# A minibinder at the edge of a PaaI family thioesterase

The starting design, an 89-residue minibinder, lay against a PaaI family thioesterase from Zhaonella formicivorans.

Target: MEFRGNGMCFGCGESNPIGLKLRFVSEGDLFYSKYTPKPEFQSYAGVVHGGIVSTLLDEVMANHLLSRGLIVVTAELSVRFIKPVPVNAELKVVSKVKESKGRLSQMEGWIEDGSGQVLARGTAKMMHVGRQQ

Starting binder: GLRVRATLTLLDKNGKELGRWEFESSDEEKVLKQLRAELRREIIRLSPDGKPPANFPEPNYQVPYIEIKVGDYTLDVGIDRYDENEEHQ

Co-folded model of the target and the binder:
């Protein structure tokens, strides 16, 4: 099975009309996306749905490795919700590679608000399933 | 037929364009090879120690749009696929 993008990824796909359309910045050991969640993605009034929070972390961590030519699938994602994540406010969703051994990369990520306060944290195990050519 | 256009843009800390490279071909692998070579050259040139970072990005079609920050500089990468017969915009 070949894992290939078709532009319809919910997280970063340019062609997905309901997608988040995340764009990425690489800076040293950090990889991040600045993103303002739409009100349509709220759970309680003004608060981003926990599933969307999880998607943001998963997507940025996965694209971190994809940007380095590794094709990965998420084997495990753990999310700690620290403070409510607001809609309509610019967030910084950050990824860092914790450790890579063999076909497994351990990732950590977090979401900051505009003041640098951490609102959520995540860790992931990403399985390498190929290399982008 | 199908073609690929890749753009690499070097920006200073104020967003001023300092350099721009474009690669376009129906040969997707050729475009990626040219883009990766130029990107690597610029990253090395802009790095404080003149050495490639251990974990710098490798442009590809899975992550076709990415900004790479090196010090106060930004290298903006974009890769677009289009159909020559339907594109032109």
């Amino acid at each position: 099975m070949e894992f290939r993008g078709n532009g319809m990824c919910f997280g970063c796909g340019e062609s997905n009309p309901i997608g988040l359309k995340l764009r990425f910045v690489s800076e040293g050991d950090l990889f991040y996306s600045k993103y303002t969640p739409k009100p349509e993605f709220q759970s309680y009034a003004g608060v981003v749905h926990g599933g969307i929070v999880s998607t943001l972390l998963d997507e940025v961590m996965a694209n971190h490795l994809l940007s380095r030519g590794l094709i990965v699938v998420t084997a495990e994602l753990s999310v700690r919700f620290i403070k409510p994540v607001p809609v309509n406010a610019e967030l910084k969703v950050v990824s860092k590679v914790k450790e890579s051994k063999g076909r497994l990369s351990q990732m950590e990520g977090w979401i900051e608000d505009g003041s640098g306060q951490v609102l959520a944290r995540g860790t992931a195990k990403m399985m390498h399933v190929g290399r982008q050519q | 037929g199908l073609r690929v256009r890749a753009t690499l843009t070097l920006l200073d800390k104020n967003g001023k364009e300092l350099g721009r490279w474009e690669f376009e071909s129906s040969d997707e692998e050729k475009v990626l090879k040219q883009l990766r070579a130029e990107l690597r050259r610029e990253i090395i040139r802009l790095s404080p120690d003149g050495k490639p970072p251990a974990n710098f990005p490798e442009p590809n079609y899975q992550v076709p749009y990415i900004e790479i920050k090196v010090g106060d500089y930004t290298l903006d990468v974009g890769i677009d696929r289009y159909d020559e017969n339907e594109e032109h915009q």

The binder's third strand paired with a target strand, E67 and K69 making backbone hydrogen bonds to the target's F24 and S26. The preceding binder loop, N55 to V63, lay over the target's helical L66, S67 and R68 and reached its G5 and Q132.

All structures and binding effects here came from computation, not experiment. Each design was made from, and compared with, the best so far, called the reference. Changes always refer to binder residues.

## 1. Loop and fourth strand

The variant with N60->D, Q62->L, V63->I and R81->A was predicted to associate far less readily than the reference. L62 and I63 packed more widely, and A81 removed a positive charge near target R4. However, position 60 lost its hydrogen bond to the target's L66 backbone, and position 62 its bonds to target G5 and Q132. Packing perhaps could not compensate for the missing amide donors.

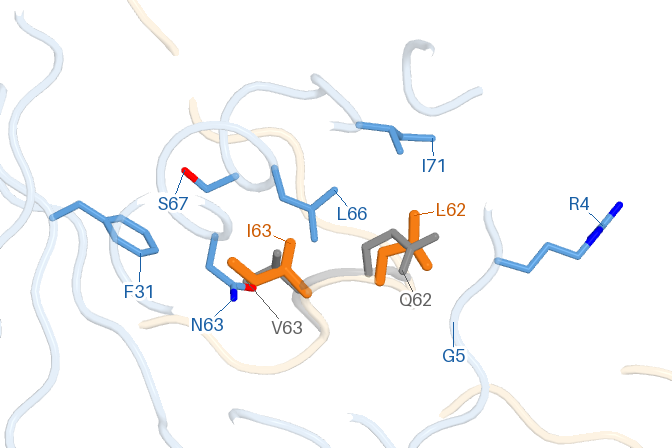
Q62->L and V63->I near target R4, G5 and L66, with old side chains gray, new ones orange and target residues blue. Only one of the repeated predictions is pictured each time, with dashes for its possible hydrogen bonds; the text goes by what most predictions agree on, which may be fewer bonds.

## 2. Small hydroxyl side chains

The model suggested that Y61->S with V63->T left affinity about where it was. S61 hydrogen-bonded to target Q132, which tyrosine had only grazed, and binder R81 no longer sat near target R4. Threonine, shaped like valine, kept the packing on target L66 and S67.

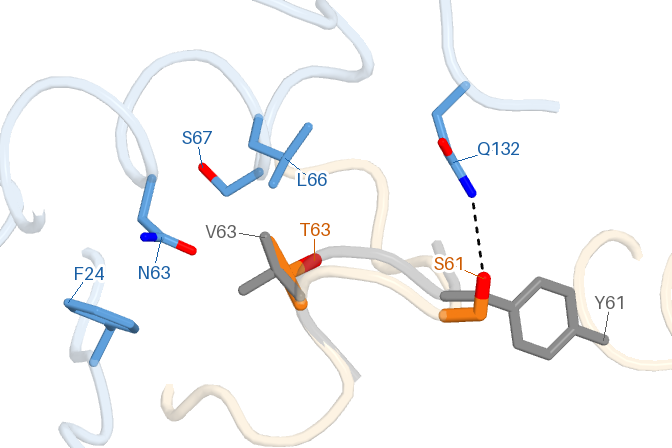
V63->T and Y61->S near target L66, S67 and Q132.

## 3. Position 61

The Y61->I variant was predicted to be better able to bind, and became the reference. Isoleucine, like tyrosine, only brushed target Q132. Binder R81 again lost its proximity to target R4, but that had brought no gain in design 2, so the contacts left the improvement unexplained.

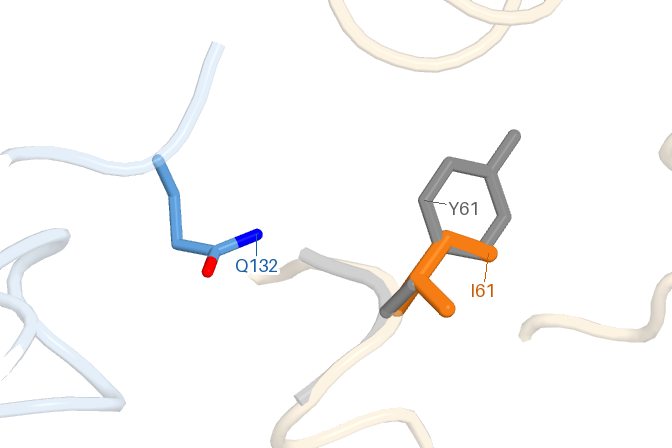
Y61->I beside target Q132.

## 4. Loop and third strand

Modeling suggested that P57->I, I61->L, I66->M and E67->A together greatly loosened binding. No reliable placement of the binder emerged. In the reference, I66 had rested on target F31 and E67 had paired with the target strand. Losing a rigid proline and the strand-favoring I66 may have unsettled the binding edge, though no change was isolated.

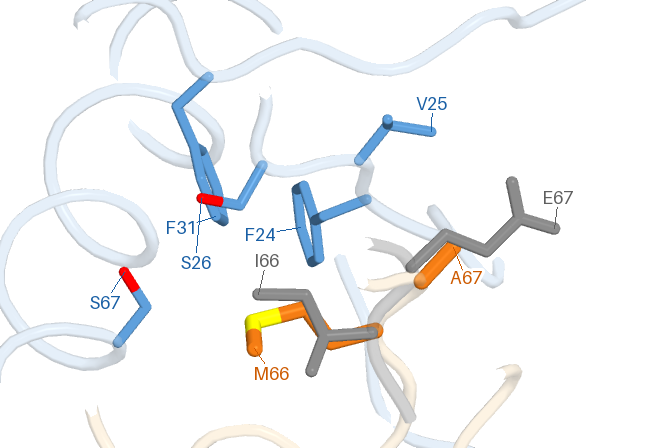
E67->A and I66->M near target F24, V25, S26 and F31.

## 5. Positions 63 and 68

The variant with V63->L and I68->V was expected to bind more avidly, and became the reference. Leucine kept valine's packing on target L66 and S67 and also reached target F24, while position 68 still only skimmed target S26. The longer hydrophobic side chain was a plausible, though unisolated, cause.

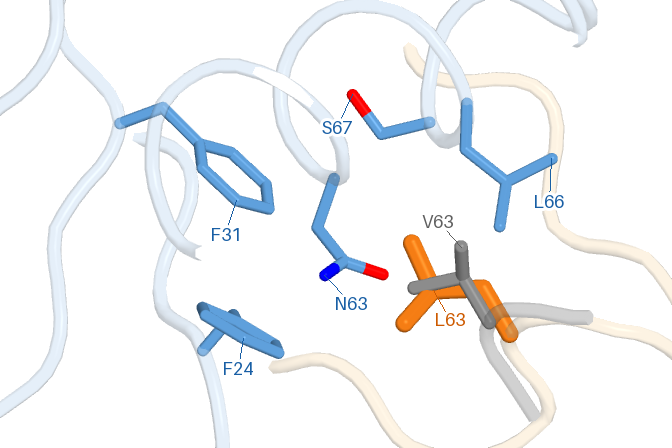
V63->L among target F24, F31, L66 and S67.

## 6. Positions 62 and 69

With Q62->N and K69->M, the binder's hold was predicted to loosen sharply. The complex could not be placed with confidence. Previously, Q62 had hydrogen-bonded to the target's G5 backbone, and K69 had lain across target V25 and E27. Either the shorter amide or the loss of positive charge near that glutamate could have mattered.

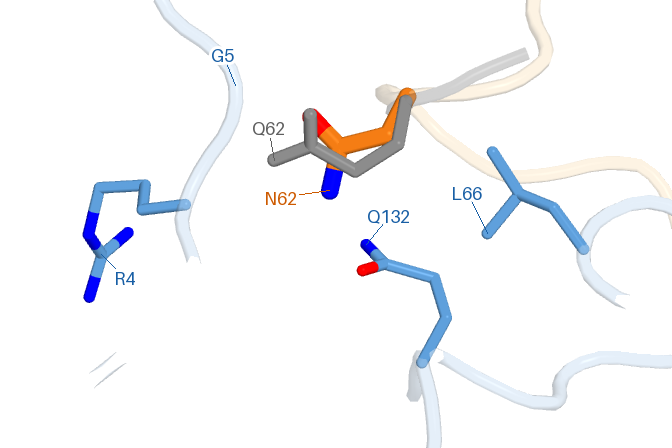
Q62->N, laid onto the earlier design's pose, near target G5, L66 and Q132.

## 7. Positions 62 and 63

The variant with Q62->R and L63->N was computed to associate much less readily than the reference. R62 touched target L66 but lost the hydrogen bond to target G5. The new asparagine hydrogen-bonded to the target's own N63, giving up leucine's packing on target F24, L66 and S67. A polar group probably suited that largely nonpolar patch poorly.

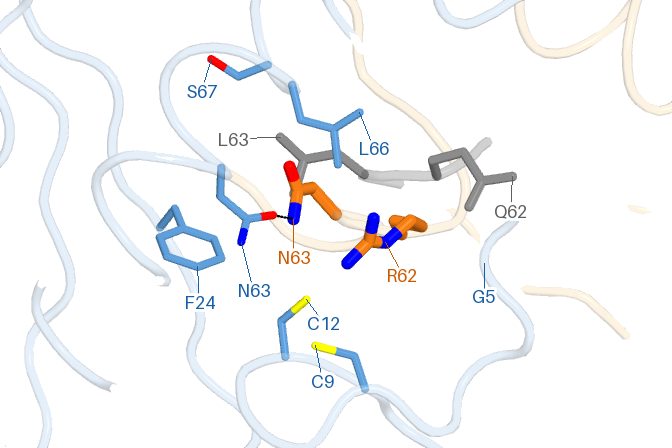
Q62->R and L63->N near target G5, F24, N63 and L66.

## 8. Loop and position 81

The model suggested that E58->Y, N60->S, Q62->N and R81->E together raised affinity, and this design became the reference. Y58 kept the backbone bond to target S67, trading a salt bridge with target R131 for packing on target G69 and Q132. S60 hydrogen-bonded to target Q132 instead of L66. N62 bonded to the target's F3 and G5 backbone and to its Q132.

Target R4 now formed salt bridges with binder E81 and E28 and packed against binder I61. Charge complementarity and the polar network apparently outweighed lost packing on target F24 and F31. Asparagine at 62, also present in design 6, was evidently acceptable in this setting.

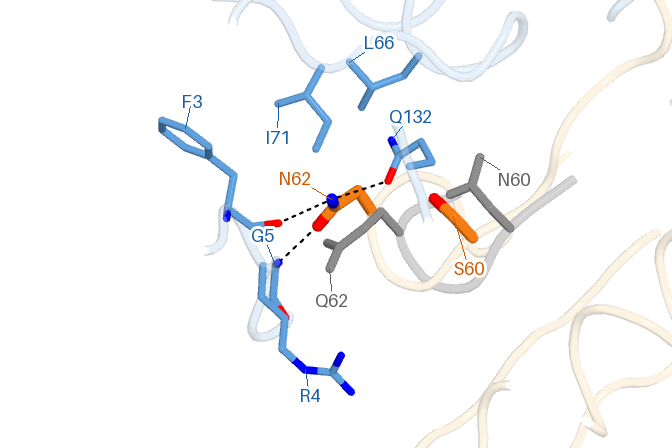
Q62->N and N60->S near target F3, R4, G5 and Q132.

## 9. Positions 67 and 70

The variant with E67->V and V70->I was predicted to be about as able to bind as the reference. V67 kept the backbone bonds to target F24 and S26 and the packing on target V25, none of which required a charge. Position 70 made no lasting target contact in either form.

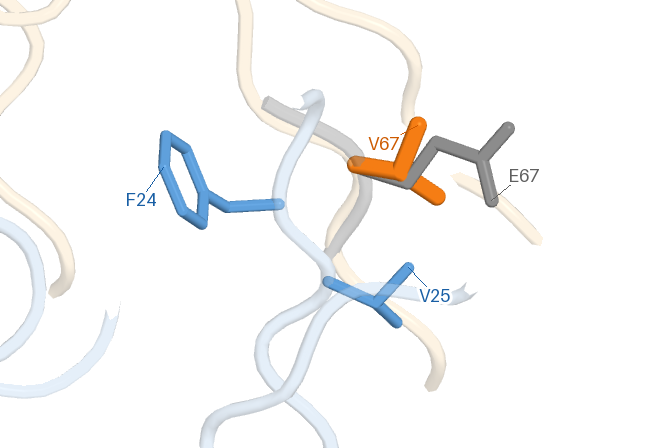
E67->V beside target F24 and V25.

## 10. Helix and loop

Modeling suggested that E28->Q, R36->L, P57->L and L63->A greatly loosened binding. Q28 lost the salt bridge to target R4, L36 lost arginine's bond to the target's Q133 backbone, and A63 kept target L66 but not S67. Binder N62 also released target F3 and Q132 as hydrogen-bond partners. New contacts, including L57 on target S67, apparently fell short of replacing these.

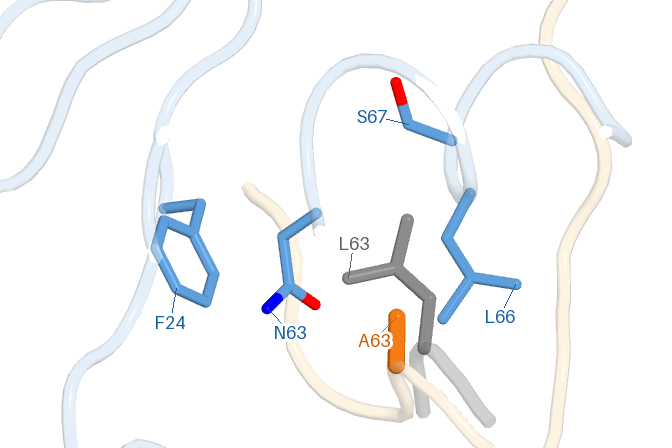
L63->A near target F24, L66 and S67.

## 11. Position 67

The E67->V variant was expected to bind about as well as the reference. Strand pairing with target F24 and S26 and packing on target V25 persisted. Made alone, the change indicated that the backbone mattered more here than the carboxylate.

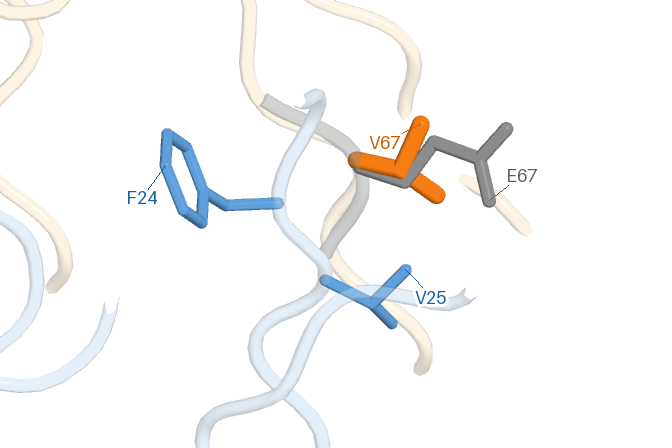
E67->V against target F24 and V25.

## 12. Helix, loop and fourth strand

With L32->Y, F56->I, L63->P and E81->F, the binder's hold was predicted to loosen considerably. Positions 32 and 56 lost only faint contacts. P63 touched target F24 and N63 instead of L66 and S67, and proline may have distorted the loop. F81 could form no salt bridge, and target R4 also lost binder E28 and I61, a plausible further cost.

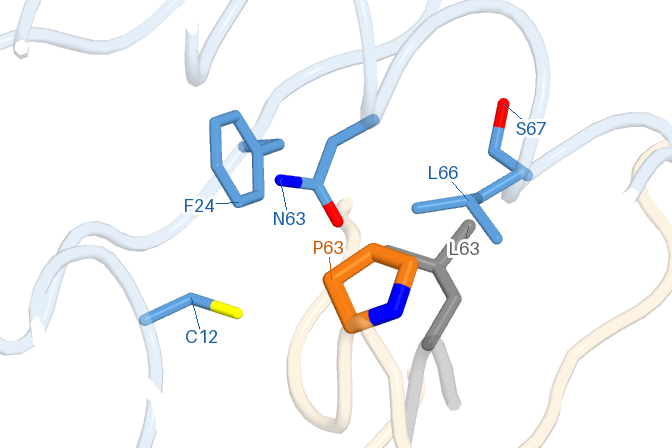
L63->P near target F24, N63, L66 and S67.

## 13. Position 38

The E38->R variant was computed to associate about as readily as the reference. Neither side chain at this helical position steadily touched the target, probably explaining why the charge reversal mattered little.

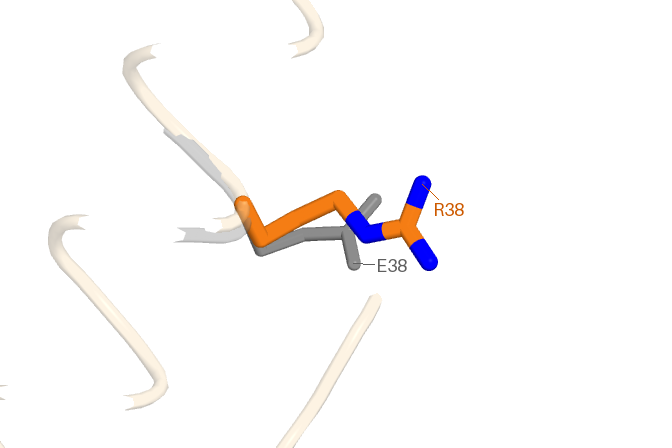
E38->R, with no target residue close enough to draw.

## 14. Positions 11 and 44

The model suggested that L11->K with I44->A left affinity essentially unchanged. Both positions, in the first strand and the helix respectively, lacked steady target contacts before and after. Binder N62 stopped packing on target Q132, at no evident cost.

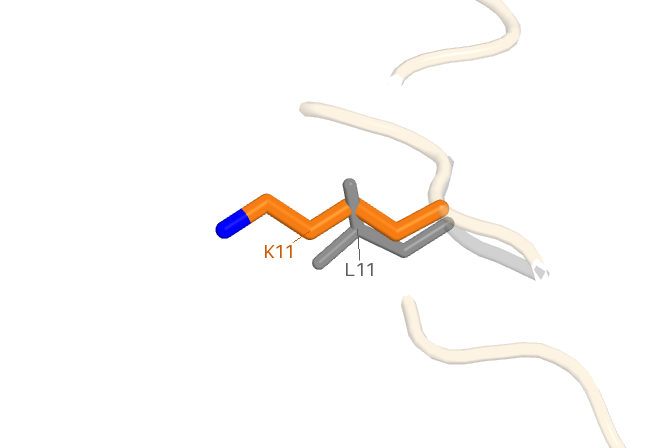
L11->K, with no target residue near enough to show.

## 15. Helix, loop and third strand

The variant with E28->Q, N55->D, Y65->W and K69->Y was predicted to be far less able to bind. D55 gained a salt bridge with target R68, and Y69 kept lysine's strand contacts, without its charge. But Q28 lost target R4, W65 lost tyrosine's hydrogen bond and packing with target E14, and binder N62 lost its bond to target F3. As in designs 10 and 12, the decline accompanied disruption around target R4.

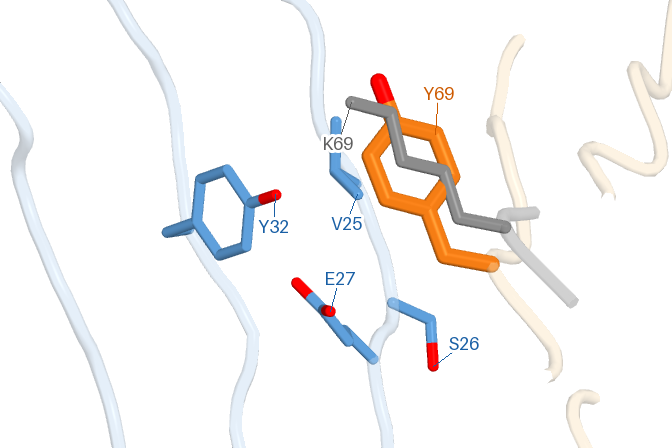
K69->Y near target V25, S26 and E27.

## 16. Positions 11 and 67

Modeling suggested that L11->K with E67->V did not appreciably alter binding. K11 stayed clear of the target. V67 no longer packed on target V25 but kept its backbone bonds to target F24 and S26, again pointing to the strand pairing as the important feature.

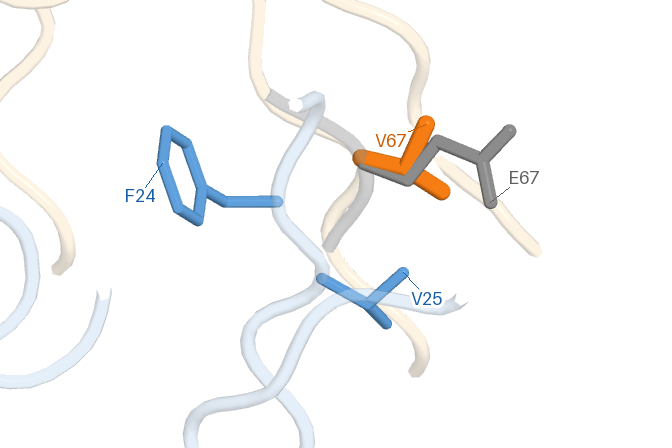
E67->V alongside target F24 and V25.

## What the predictions favored

Design 8 was best overall, with a confidently modeled interface and far better predicted binding than the start. It carried Y61->I, V63->L, I68->V, E58->Y, N60->S, Q62->N and R81->E.

Final binder: GLRVRATLTLLDKNGKELGRWEFESSDEEKVLKQLRAELRREIIRLSPDGKPPANFPYPSINLPYIEVKVGDYTLDVGIDEYDENEEHQ

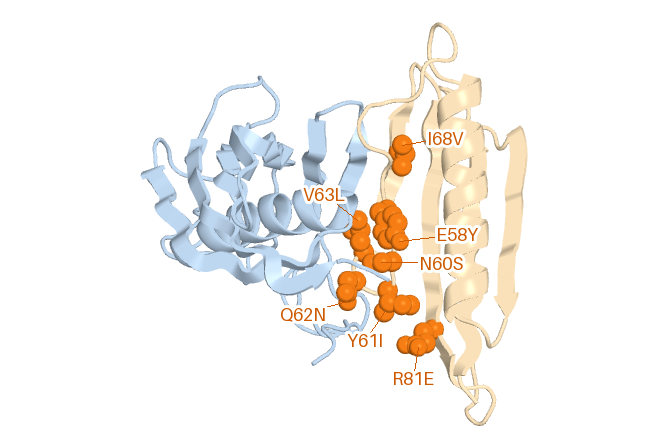
The final complex, target pale blue and binder pale orange, with side chains that differ from the start as orange spheres.

The predictions favored a binder strand paired through positions 67 and 69 with target F24 and S26. Glutamate or valine served at 67, while lysine at 69 was replaced only in designs that fared poorly. Binder Y65 supplied a hydrogen bond to target E14.

In the binder loop, they favored tyrosine at 58, isoleucine at 61, leucine at 63 against target L66 and S67, and small polar residues at 60 and 62, bonding to target Q132 and, from 62, to the target's F3 and G5 backbone. Acidic binder residues at 28 and 81 complemented target R4.

They disfavored designs that removed those acids, put leucine or arginine at 62, or put asparagine, alanine or proline at 63. Because those changes came in groups, their individual contributions remained inferences.